Side-chain swaps in a nanobody directed at heat shock cognate 70

The surface of heat shock cognate 70 covered by this nanobody was largely helical, and mixed aromatic and aliphatic side chains with polar and charged ones. All structures and binding outcomes described here were computed, and none rested on experimental measurement.

Target sequence: MVSEAEKYKNEDEAQKQRIGAKNALESYAYNMKSTMEDDKMKNKVSEDARKTVIDKCAEAVDWLDKNQTAEKDEFEYQHKKLEKVCQPIITKLYQAGGTPEGGMPSGMPGGGMPVGFAGTT

Starting nanobody: QVQLQESGGGLVQAGESLRLSCAASGGTSNLFSMGWFRQAPGKEREFVASIYVASGYTYAMDFVKGRFTISRDNSKNTLYLQMNSLKPEDTAVYYCAAMAPRPDGYPGVLDFYWGQGTQVTVSS

Residues were numbered sequentially along each chain, without an antibody numbering scheme. Every swap was made in the binder, on the best design so far, against which the mutant was then judged.

(1) Y57H+D111W replaced CDR2 Tyr57, which touched target Ala21 and Ala24 and hydrogen-bonded to Glu76, and CDR3 Asp111, which grazed target Tyr94. With these swaps, the binder's predicted hold loosened greatly. No reliable pose emerged, leaving the cause unresolved.

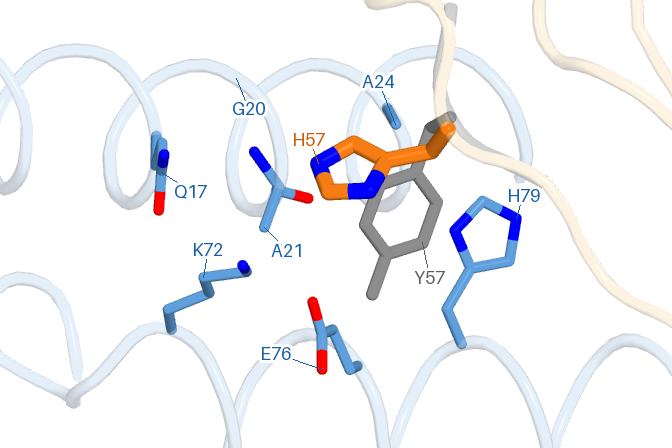
Y57H laid onto the earlier pose near target Ala21, Ala24 and Glu76, with the old side chain gray, the new one orange and target residues blue. In every panel, a dashed line is a polar contact in that particular model; some don't hold up in repeat predictions, and the text doesn't count them.

(2) V109A shortened CDR3 Val109, which rested against target Ser34 and Asp38. The mutant's computed affinity increased, and the swap was kept. Alanine retained both contacts, while binder Tyr106 reached target Ser34 and Glu37. The smaller side chain may have let the loop settle differently.

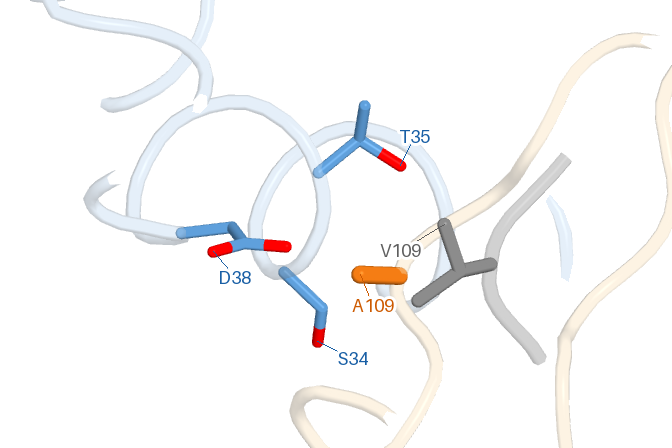
V109A beside target Ser34, Thr35 and Asp38.

(3) L110Y replaced CDR3 Leu110, which lay against target Asn31 and made a backbone hydrogen bond with Thr35. Owing to this swap, the modelled complex weakened sharply. The binder could not be placed with confidence, perhaps because the ring did not fit a site that suited leucine's shape.

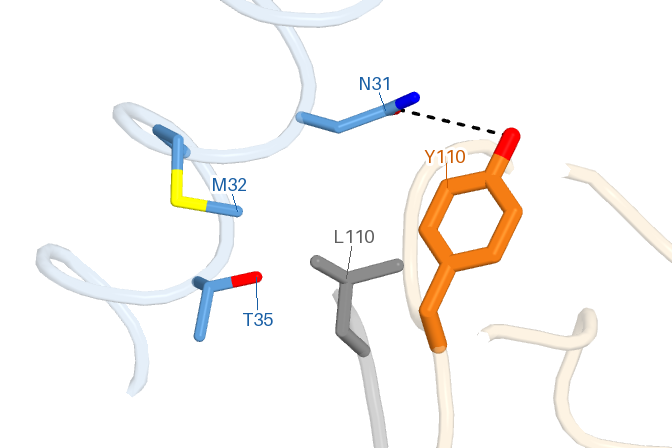
L110Y beside target Asn31, Met32 and Thr35.

(4) Y57S+P107Y changed Tyr57, then touching target Glu76, and CDR3 Pro107, which had a backbone hydrogen bond with target Ser34. Swapping in the pair left a stronger predicted binder, which was carried forward. In a shifted pose, Ser57 hydrogen-bonded to target Glu83. Tyr107 kept the backbone bond, lay along target Glu26, Ser27 and Tyr30, and hydrogen-bonded to Glu26. Either the added aromatic surface or the pairing of hydroxyls with carboxylates could have helped.

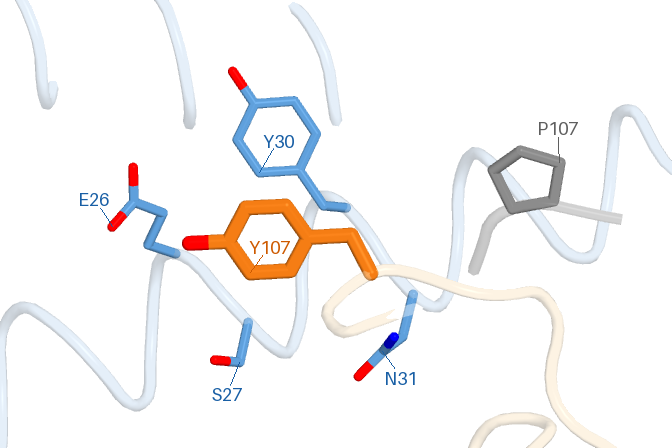
P107Y near target Glu26, Ser27 and Tyr30, with the old binder laid onto the new pose.

(5) F32M+S55D altered CDR1 Phe32, seated among target Tyr28, Asn31, Met32 and Ile90, and CDR2 Ser55, hydrogen-bonded to target Glu83. Computationally, the mutant bound far less favorably than the best design so far. The methionine lost target Met32 and Ile90, and Asp55 lay near target Glu76. Poorer nonpolar contact and charge repulsion were both plausible causes.

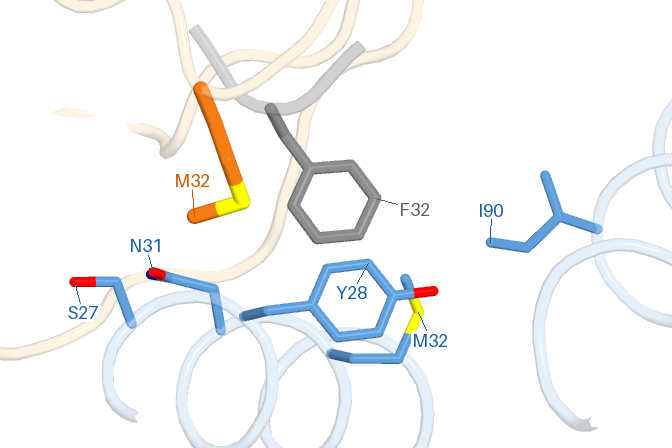
F32M among target Tyr28, Asn31, Met32 and Ile90.

(6) L110V+F112G reduced Leu110, still at target Asn31 and Thr35, and CDR3 Phe112, which leaned on target Leu93 and Tyr94. Binding was predicted to deteriorate severely. Val110 kept only the backbone bond, and Gly112 made no lasting contact. Lost hydrophobic burial was the likely cost, although neither swap was isolated.

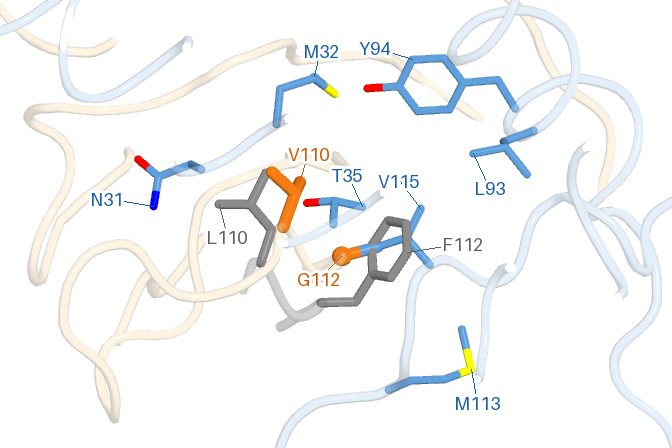
L110V+F112G near target Asn31, Thr35, Leu93 and Tyr94.

(7) A54S+S55G changed CDR2 Ala54, which brushed target Ala24 and His79, and Ser55, the partner of target Glu83. With this pair, the modelled hold loosened. Ser54 remained marginal, and neither Gly55 nor binder Ser57 bonded to target Glu83, suggesting that the hydroxyls around this carboxylate had been useful.

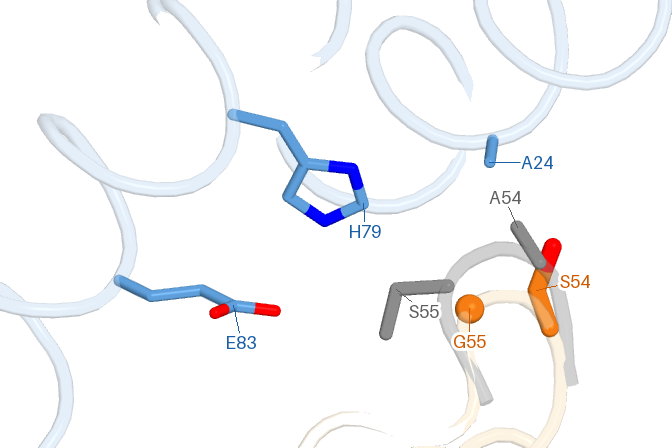
A54S+S55G near target Ala24, His79 and Glu83.

(8) Y59F+P101R replaced CDR2 Tyr59, against target Gln87, and CDR3 Pro101, which scarcely reached target Asn31. Predicted affinity increased, and both swaps were retained. Phe59 preserved its contact, Arg101 settled against target Asn31, and binder Met99 gained a backbone hydrogen bond with target Tyr94. Arginine's reach or the removal of proline's constraint may have helped, though Phe59 could also have contributed.

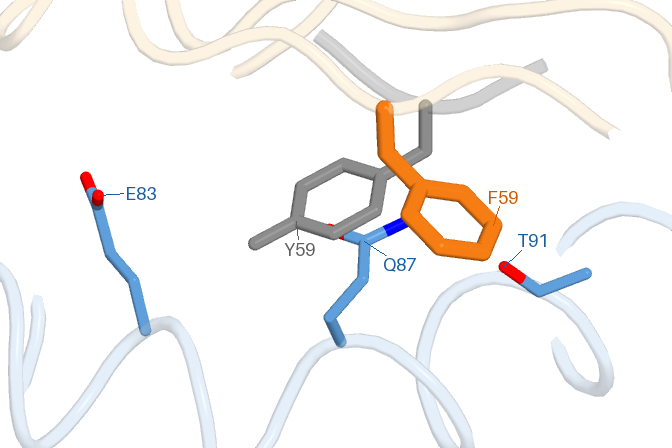
Y59F beside target Glu83, Gln87 and Thr91.

(9) R101L+L110I exchanged Arg101 and Leu110, both adjoining target Asn31. Owing to these swaps, the computed complex weakened greatly. Leu101 still met target Asn31, whereas Ile110 left it and touched Thr35 without the backbone bond. Branching close to the backbone may have displaced the loop, but the loss of arginine could not be discounted.

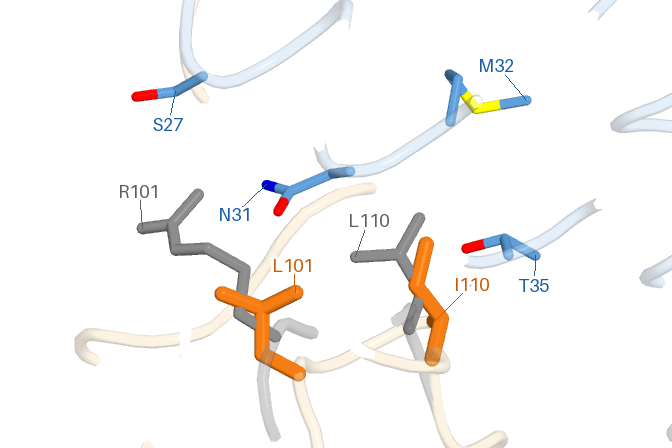
R101L+L110I near target Ser27, Asn31 and Thr35.

(10) M34Y+Y107K replaced CDR1 Met34, at the fringe of target Tyr94, and Tyr107, spread across target Glu26, Ser27 and Tyr30. Swapping these in left a weaker predicted binder. Tyr34 found no stable partner, and Lys107 kept target Tyr30 and Ser34 but lost Glu26 and Ser27. A positive charge apparently did not substitute for the ring, although Tyr34 may have shared responsibility.

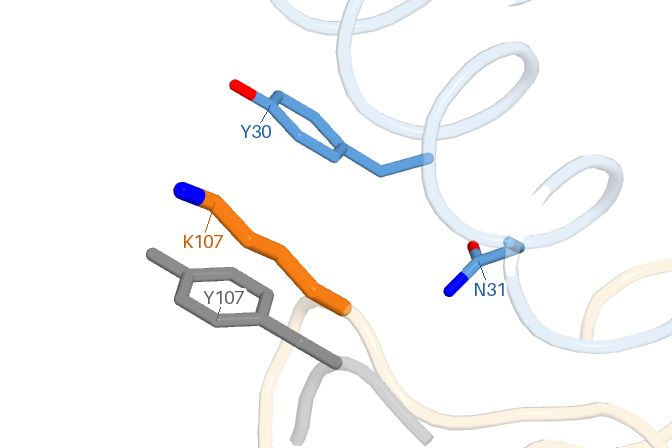
Y107K near target Tyr30 and Asn31, with the old binder laid onto the new pose.

(11) A98P+L110M changed CDR3 Ala98, in slight contact with target Tyr94, and Leu110, at target Asn31 and Thr35. Computationally, this mutant compared very unfavorably with the best design so far. There was no dependable pose to explain why; proline may have distorted the loop, or flexible methionine may have fitted poorly.

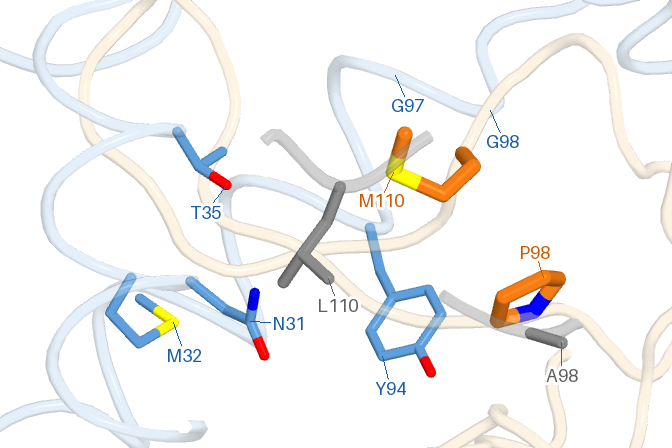
A98P+L110M laid onto the earlier pose near target Asn31, Thr35 and Tyr94.

(12) R102V+F112Y replaced CDR3 Arg102, salt-bridged to target Asp38 though close to Lys40, and Phe112, then nestled among target Met41, Leu93 and Tyr94. Predicted binding deteriorated sharply. The pose was uncertain, so a lost salt bridge and a hydroxyl forced into nonpolar surroundings remained conjectures.

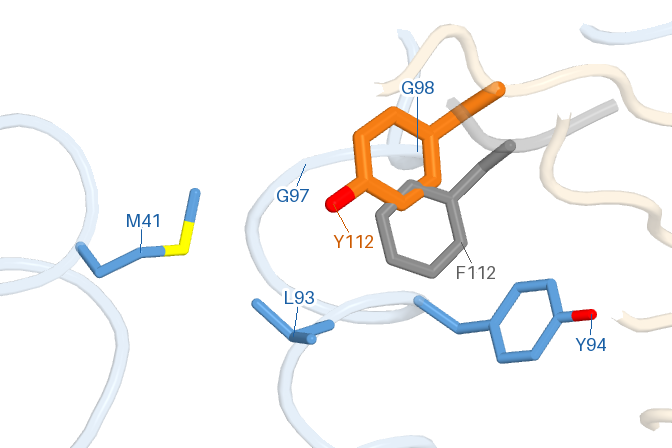
F112Y among target Met41, Leu93 and Tyr94.

(13) G35L+R101G altered CDR1 Gly35, which skimmed target Tyr94, and Arg101, against target Asn31. With these swaps, the expected hold loosened greatly. Leu35 engaged target Tyr94 and Gly101 lost contact, while binder Ser33 and Tyr52 lost hydrogen bonds to target Tyr94 and Tyr28, respectively. Added bulk or a more flexible CDR3 may have caused the accompanying shift in pose.

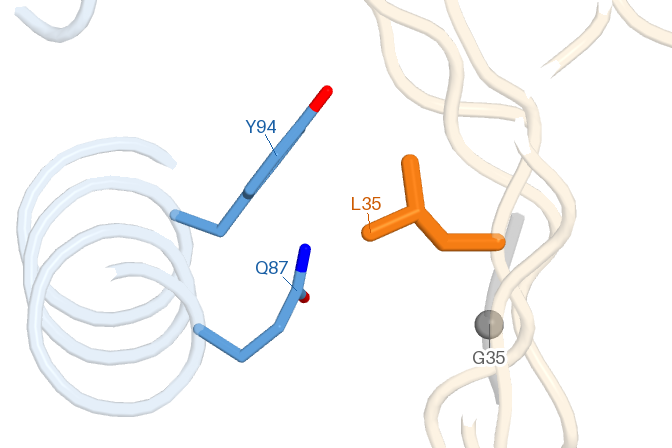
G35L near target Gln87 and Tyr94.

(14) R102F+Y106Q replaced Arg102, paired with target Asp38, and CDR3 Tyr106, which touched target Ser27 and had a backbone hydrogen bond with Asn31. The mutant's modelled affinity decreased. Phe102 had no persistent contact and Gln106 only grazed target Asn31, so either loss could have been responsible.

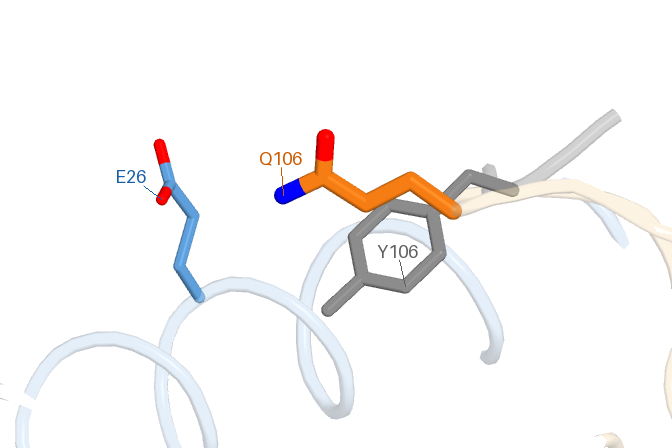
Y106Q near target Glu26, with the old binder laid onto the new pose.

(15) Y106T+L110K changed Tyr106, at target Ser27 and Asn31, and Leu110, at target Asn31 and Thr35. Owing to this pair, the predicted complex weakened severely. No trustworthy arrangement was obtained. Burying a charge in leucine's place was a possible cause, as was removing the aromatic ring.

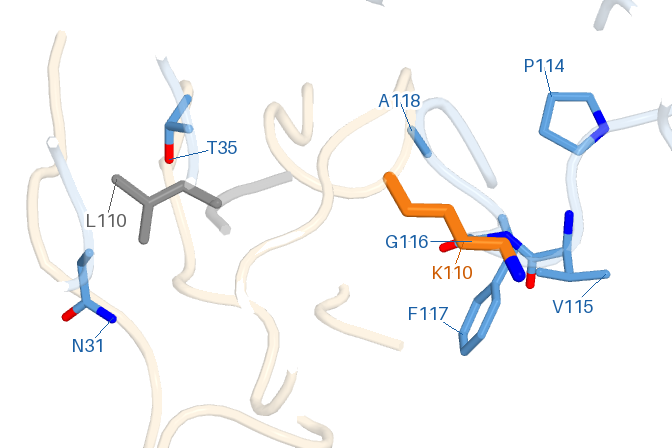
L110K laid onto the earlier pose near target Asn31 and Thr35.

The best design overall was mutant 8, carrying Y57S+Y59F+P101R+P107Y+V109A. It was predicted to bind far better than the starting nanobody, with moderate confidence in the modelled interface.

Final sequence: QVQLQESGGGLVQAGESLRLSCAASGGTSNLFSMGWFRQAPGKEREFVASIYVASGSTFAMDFVKGRFTISRDNSKNTLYLQMNSLKPEDTAVYYCAAMARRPDGYYGALDFYWGQGTQVTVSS

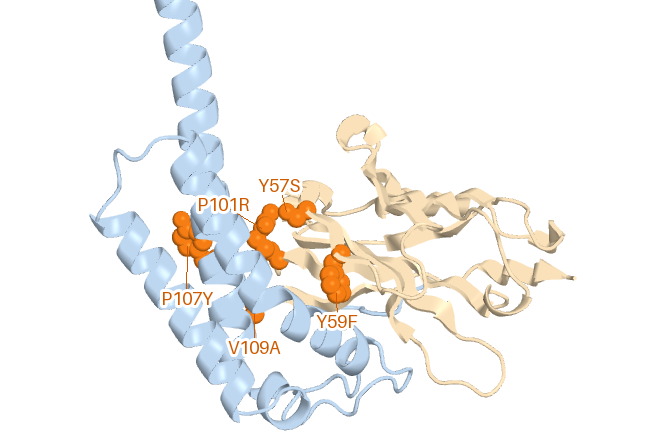
The final complex, with the target pale blue, the binder pale orange and side chains differing from the start as orange spheres.

Taken together, the predictions favored a binder whose CDR3 followed the target helix from Glu26 to Thr35, with tyrosine at binder position 107, a small residue at 109 and leucine at 110. Every mutant lacking Leu110 fared far worse, although only tyrosine was tested alone. Evidence elsewhere came from paired swaps and was less direct. It favored binder Phe32 against target Tyr28 and Met32, and binder Phe112 against target Met41, Leu93 and Tyr94. On the polar surface, it favored binder Arg101 and Tyr106 near target Asn31, binder Arg102 opposite target Asp38, and binder Ser55 and Ser57 around target Glu83. The predictions argued against replacing Leu110, Phe32 or Phe112 and, more tentatively, against an acid at binder position 55, bulk at 35 or proline at 98.